# Antibody interface with the RimM PRC barrel domain

The antibody Fv described here covers a largely acidic face of the PRC barrel domain of ribosome maturation factor RimM from Brucella ovis. At its centre is a glycine-rich turn flanked by aspartates and phenylalanines, and the site extends to the acidic N-terminus and a second loop region. All structures and binding effects are model predictions, and experiments might show otherwise.

Target: EDEFFQTDLIGLEAVDGDGKSYGVVSAIFDFGGGDLIELSEKGKRPMLIPFTEAAVPEIDFDKGIIKVEPHAAG

Starting design: VH: EVQLVQSGAEVKKPGSSVKVSCKASGGSISNYAISWVRQAPGQGLEWMGGIALMFGIINYAQKFQGRVTITADESTSTAYMELSSLRSEDTAVYYCARQDDESNSPTIWGQGTLVTVSS VL: NFMLTQPHSVSESPGKTVTISCTRSSGSIKYYNVYWYQQRPGSAPTTVIYRNRNRSSGVPDRFSGSIDSSSNSASLTISGLKTEDEADYYCQSADDDGKGLVFGGGTKLTVL

Numbering is sequential along each chain, with no antibody scheme. Binder residues are marked heavy or light, and unmarked residues are the target's. Each trial modifies the baseline, meaning the best design so far.

## Light-chain loops and the glycine turn

Trial 1 combines heavy D100F, light Y31K and light Q92V. The prediction is that they greatly weaken binding. In the baseline, light Y31 lies against F51, T52, E53, V56 and I59 and hydrogen bonds to the V56 backbone, light Q92 bonds to the G32 backbone, and heavy D100 only grazes the target. The variant cannot be placed reliably, so loss of those light-chain contacts is only a plausible cause.

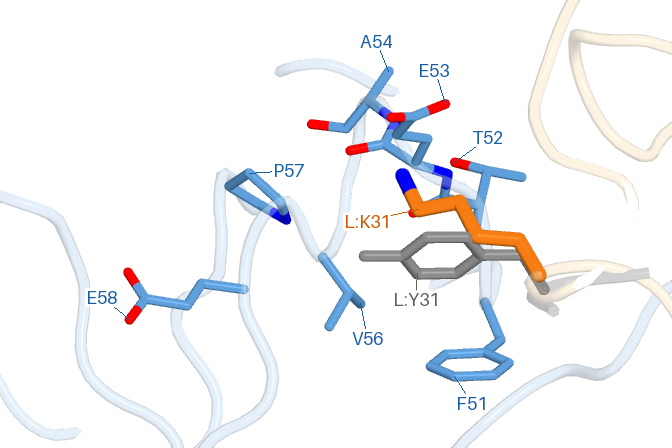
Light Y31K laid onto the baseline pose near F51, E53 and V56, with the old side chain gray, the new one orange and target residues blue. Each close-up shows one of several predicted models, with close polar atoms joined by dashes; the discussion ignores those that don't recur across predictions.

In trial 2, grafting heavy D101S, light Y31D and light Y35V onto the baseline sharply loosens its predicted grip. No dependable pose results. Valine cannot reproduce the hydrogen bond from light Y35 to D30, and aspartate at light 31 would replace a broad ring with a negative charge near E53. Heavy D101 bonds to D30 through its backbone, which serine could in principle preserve.

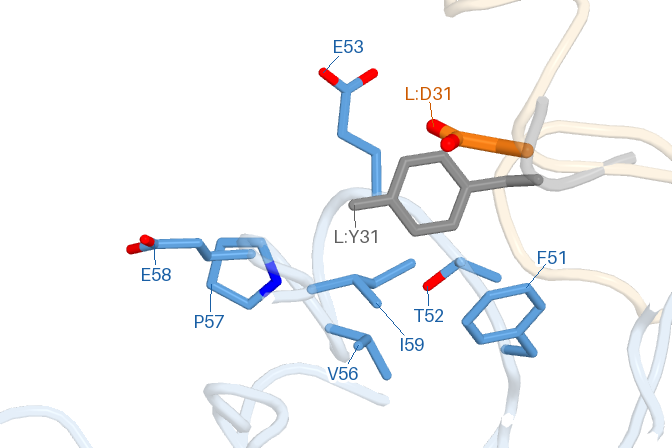
Light Y31D laid onto the baseline pose beside F51, E53 and I59.

Carrying heavy E102D and light A94N, the trial 3 binder forms a far weaker modelled interaction than the baseline. Light A94 sits against G33, whereas heavy E102 hardly reaches the target. Asparagine may be too large to fit beside the turn, although the variant's placement is uncertain.

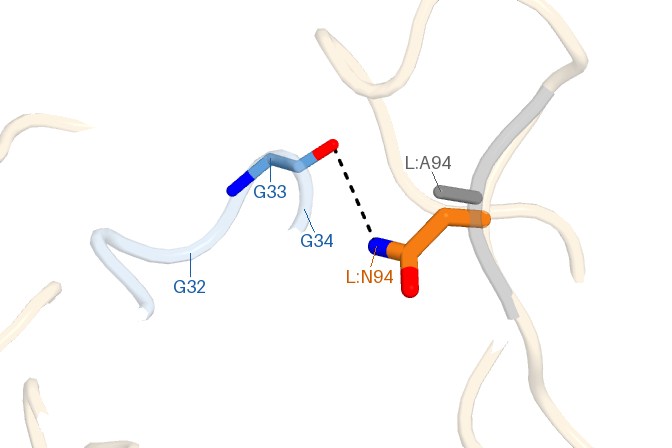
Light A94N beside G32, G33 and G34.

## The heavy and light CDR3 loops

With heavy D101V and light L101W, the trial 4 binder is expected to bind more avidly than the baseline. Valine keeps the backbone bond to D30 and the contact with F31 while removing a negative charge near an acidic surface. Tryptophan retains the leucine's contact with G32, reaches G33 and bonds to the F31 backbone. Nearby, heavy Q99 gains contacts with D30 and F31, while light N33 lets go of G33. Either substitution could be responsible, and both carry forward.

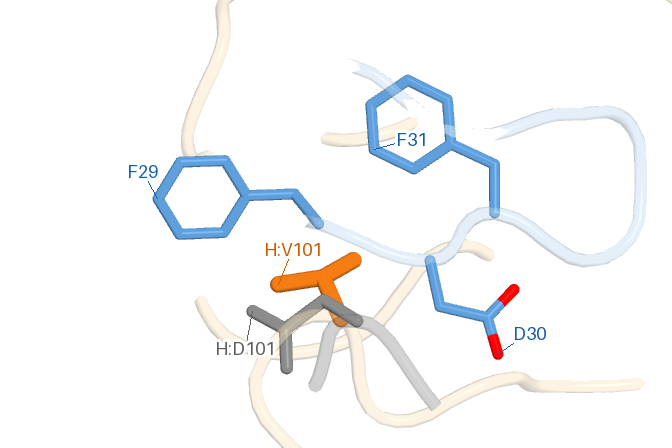
Heavy D101V alongside F29, D30 and F31.

Trial 5 introduces heavy E102K, light Y31R and light G100R. Judged against the baseline, the computed hold is about the same. Arginine at light 31 covers less of the tyrosine's patch but bonds to the backbones of both T52 and V56, which may compensate. Heavy 102 still touches F29, and light R100 finds no lasting partner. The baseline stays.

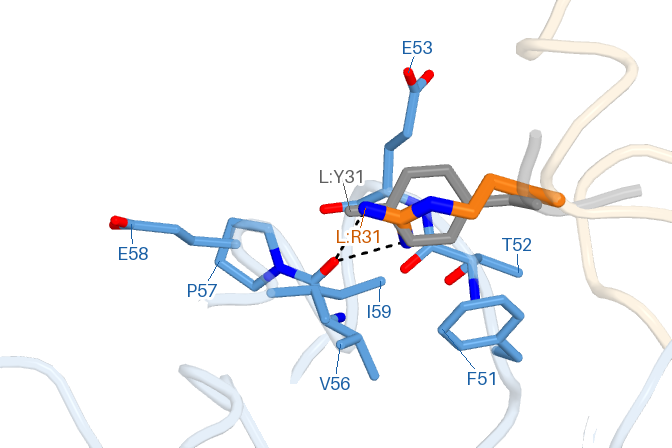
Light Y31R near F51, T52, E53 and V56.

In trial 6, predicted binding after heavy E102D and light G100I is worse than the baseline's. Heavy 102 keeps touching F29, and light 100 goes from brushing G33 to having no stable contact. Elsewhere, light K30 gains a salt bridge to D2 and light D97 loses G74. These changes do not clearly explain the decline.

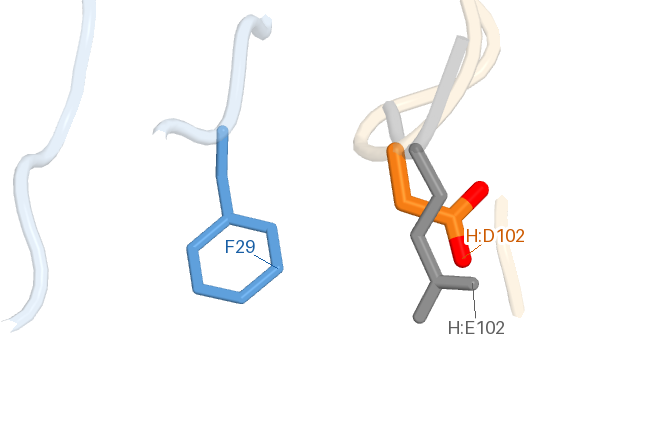
Heavy E102D next to F29.

## The phenylalanine patch and the acidic edge

Trial 7 pairs heavy F55Y with light Y31I, and the expectation is much weaker binding. Heavy F55 normally nestles among F29, F31, L36 and L48, where a hydroxyl may be costly to bury. Isoleucine at light 31 has no side-chain donor for the V56 backbone. Without a trustworthy pose, both explanations remain tentative.

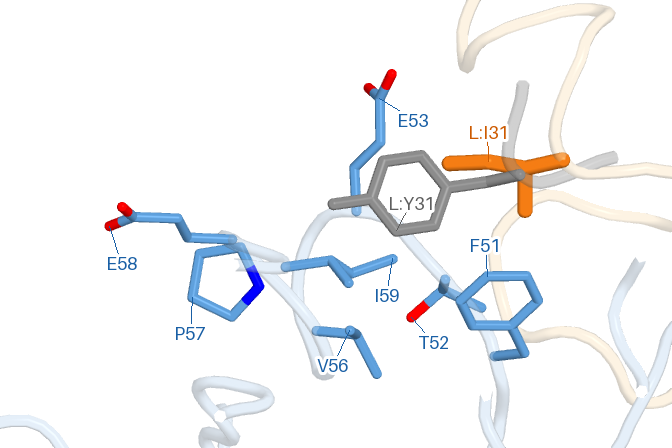
Light Y31I near F51, V56 and I59.

Adding light K30E and light N33Y to the baseline in trial 8 severely loosens its modelled grip. Light K30 had rested on F4, and light N33 had hydrogen bonded to Q6 and D35. The new arrangement is unresolved, but glutamate may be repelled by D2 and E3, and tyrosine may crowd the turn.

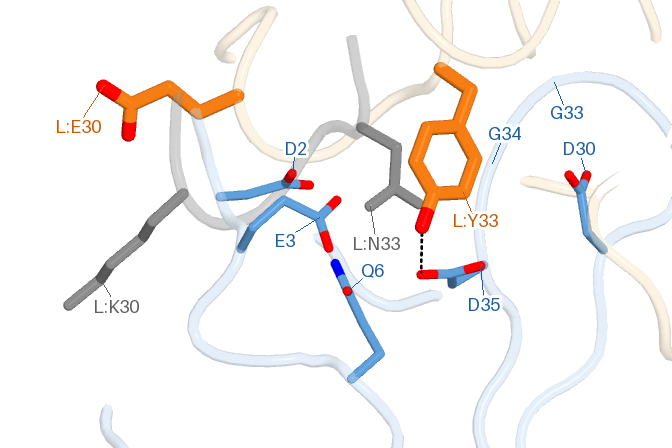
Light N33Y and light K30E with D2, E3, Q6 and D35.

With heavy F55Y, heavy V101T and light R51K, the trial 9 binder makes a computed interaction far weaker than the baseline's. Tyrosine keeps F29 and F31 but loses L36 and L48. Lysine retains the salt bridge to D30 but not to D35, whereas arginine's broader charged group spans both. Threonine preserves the valine's contacts, which makes the other two substitutions likelier causes, though heavy Q99 also loses its bond to D30.

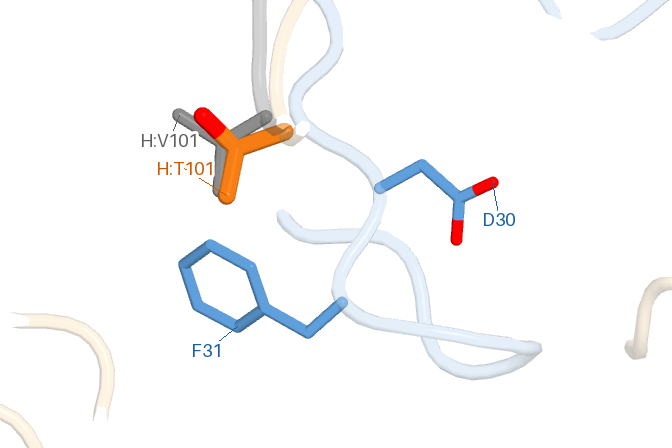
Heavy V101T beside D30 and F31.

Trial 10 brings heavy A52V, light K30R and light W101L, and this binder is predicted to bind less avidly than the baseline. Heavy 52 touches F31 as before, and light 30 trades contact with F4 for a salt bridge to D2. Leucine at light 101 gives up the F31 backbone bond and the G33 contact. Heavy Q99 also loses its D30 bond and F31 contact, so the cost may be spread across several sites.

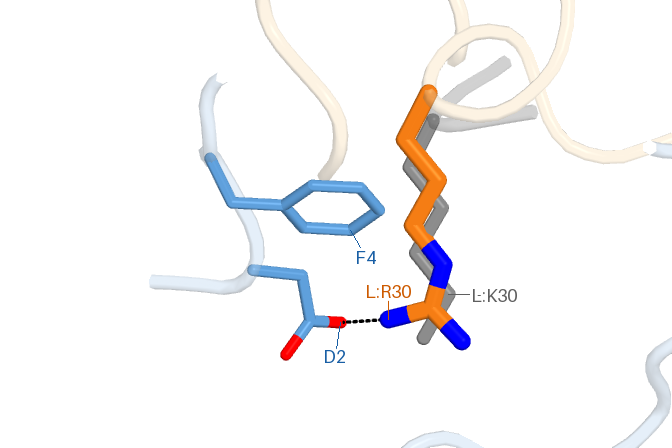
Light K30R near D2 and F4.

Trial 11 combines heavy S103P, light N33K and light W101L. Compared with the baseline, its modelled hold is firmer. Proline settles against I28, where serine had only skimmed D30. Lysine exchanges the asparagine's bonds to Q6 and D35 for bonds to the F4 and G33 backbones, and adds a positive charge that probably suits this surface. Light 101 again loses the tryptophan's extra contacts, which appear dispensable in this setting. All three substitutions enter the baseline.

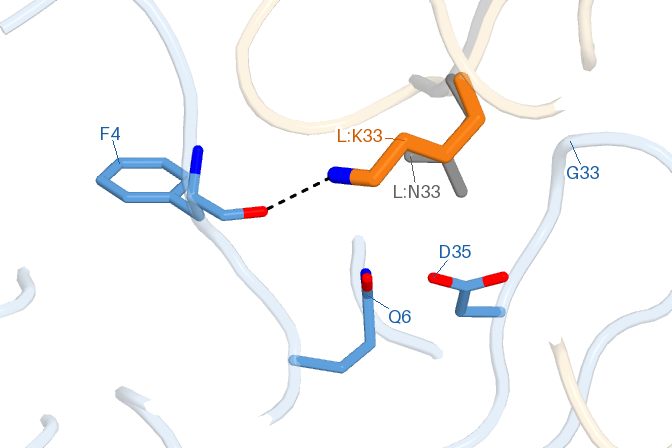
Light N33K among F4, Q6, G33 and D35.

After heavy V101D, heavy P103I and light K30R in trial 12, computed binding falls below the baseline's. Aspartate at heavy 101 loses the F29 contact and the D30 backbone bond, isoleucine loses I28, and heavy Q99 disengages from D30. Together these suggest that heavy CDR3 is pulling away from the strand. Light R30 still touches D2 and F4 but lacks the lysine's bond to the E1 backbone.

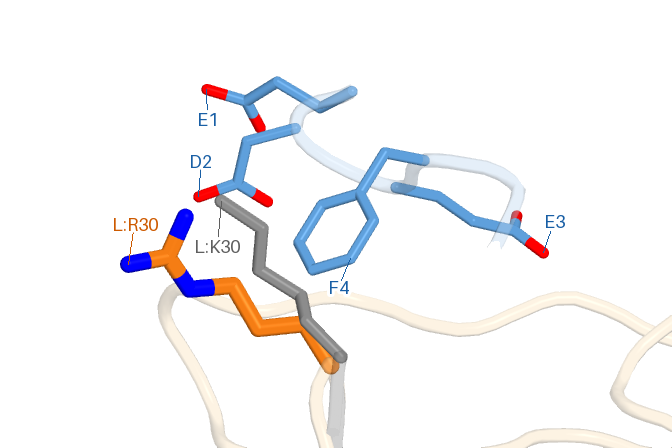
Light K30R beside E1, D2, E3 and F4.

## The light-chain tyrosines and the central aspartates

For trial 13, light Y31Q and light Y35S are predicted to weaken binding greatly. The baseline tyrosines serve separate sites: light Y31 spans F4 and the patch around F51 and V56, while light Y35 bonds to D30 and covers G32 and G33. Smaller polar side chains probably cannot fill those spaces, though there is no reliable pose to confirm it.

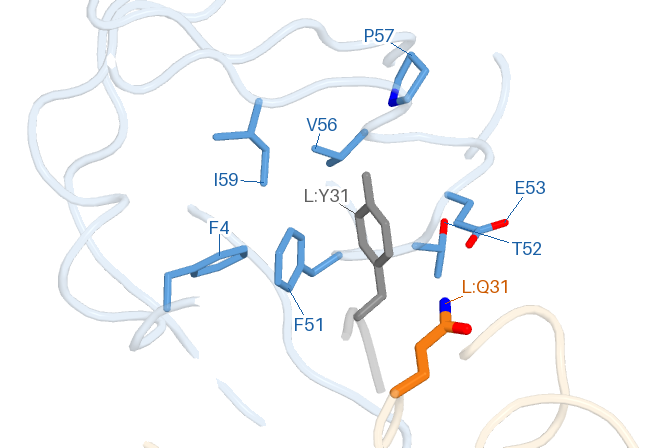
Light Y31Q near F4, F51, V56 and I59.

In trial 14, grafting heavy V101H, light Y31W and light K33Y onto the baseline leaves its expected grip far looser. Each puts a bulkier side chain at a position that hydrogen bonds to the target backbone, at D30, V56 and F4 respectively. Crowding is a reasonable inference, but the complex cannot be modelled with confidence.

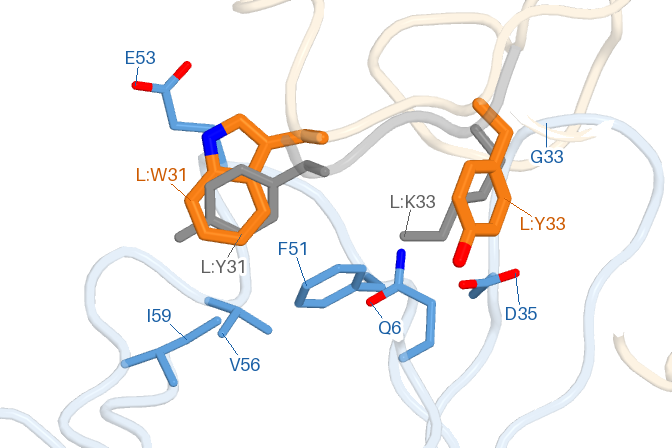
Light Y31W and light K33Y with Q6, G33, F51 and V56.

Carrying heavy A52V and heavy Q99K, the trial 15 binder forms a stronger predicted interaction than the baseline. At heavy 99, a hydrogen bond to D30 becomes a salt bridge, although the G32 contact is lost. Heavy 52 stays against F31 with a larger nonpolar side chain, and light K33 gains packing against G33. The charge pair is an appealing explanation, but neither substitution is tested alone. Both carry forward.

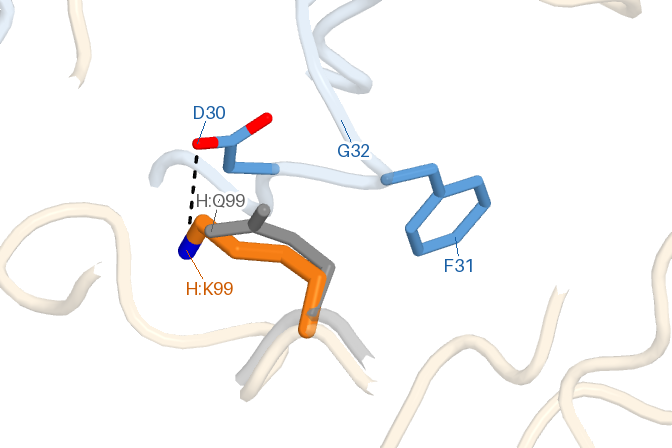
Heavy Q99K beside D30, F31 and G32.

The trial 16 binder, with heavy D100N, light Y32R and light R51N, is expected to bind less avidly than the baseline. Light 51 loses its salt bridges to D30 and D35, and light S28 and light K30 also shed contacts. These losses probably outweigh the new bond from light R32 to the F51 backbone. Light 32 still touches T52, and heavy 100 remains marginal.

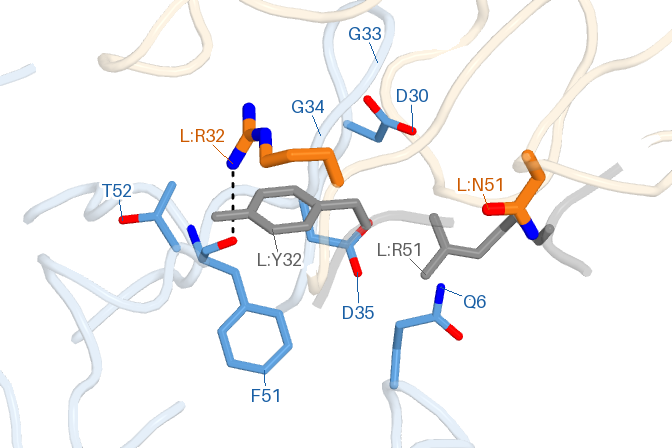
Light Y32R and light R51N with D30, D35, F51 and T52.

Trial 17 combines light Y32F, light Y35A and light R51K. Judged against the baseline, the computed hold is far looser. Phenylalanine preserves the T52 contact, but alanine no longer reaches D30, G32 or G33, and lysine makes neither of the arginine's salt bridges. Removing two partners of D30 together probably accounts for much of the drop.

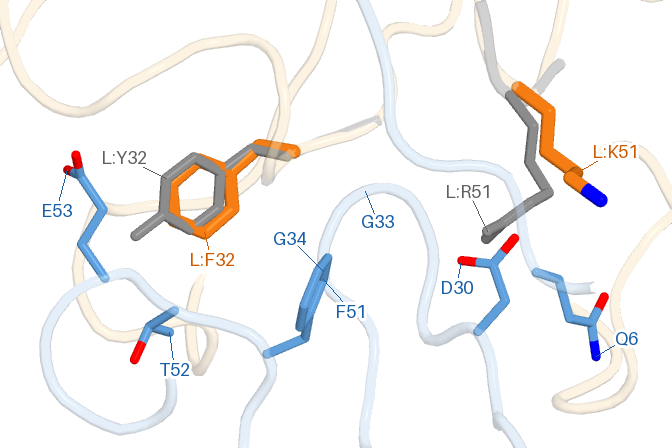
Light Y32F and light R51K with Q6, D30 and T52.

## The whole interface

The best design comes from trial 15 and differs from the start by heavy A52V, heavy Q99K, heavy D101V, heavy S103P and light N33K. Its predicted binding is far better than the start's, and its interface is modelled with confidence.

Final design: VH: EVQLVQSGAEVKKPGSSVKVSCKASGGSISNYAISWVRQAPGQGLEWMGGIVLMFGIINYAQKFQGRVTITADESTSTAYMELSSLRSEDTAVYYCARKDVEPNSPTIWGQGTLVTVSS VL: NFMLTQPHSVSESPGKTVTISCTRSSGSIKYYKVYWYQQRPGSAPTTVIYRNRNRSSGVPDRFSGSIDSSSNSASLTISGLKTEDEADYYCQSADDDGKGLVFGGGTKLTVL

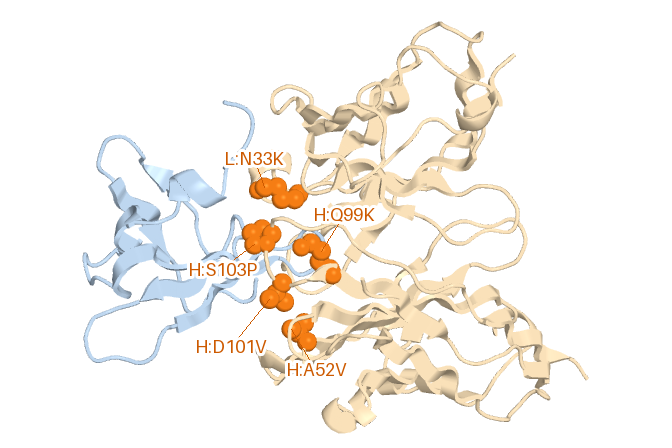
The final complex, with the target pale blue, the binder pale orange and side chains that differ from the start as orange spheres.

The predictions favor positive charge and hydrogen-bond donors around the central aspartates: lysine at heavy 99 and tyrosine at light 35 for D30, and arginine at light 51 to span D30 and D35. Lysine at light 33 suits the nearby F4 backbone. Along I28, F29 and F31, they favor nonpolar residues, namely valine at heavy 52 and heavy 101, phenylalanine at heavy 55 and proline at heavy 103.

Light 31 appears to need both reach and a donor for the V56 backbone. Tyrosine supplies these, and arginine is tolerated in one combination. Against the glycine turn, the best design keeps light Q92, a small light A94 and light L101, although tryptophan also fits at light 101.

Because every trial changes several positions, the cautions are inferences. The predictions argue against adding acidic residues near the target's own, putting a bulky ring at light 33, enlarging light 94, adding a hydroxyl at heavy 55, or shortening light Y35 or light R51.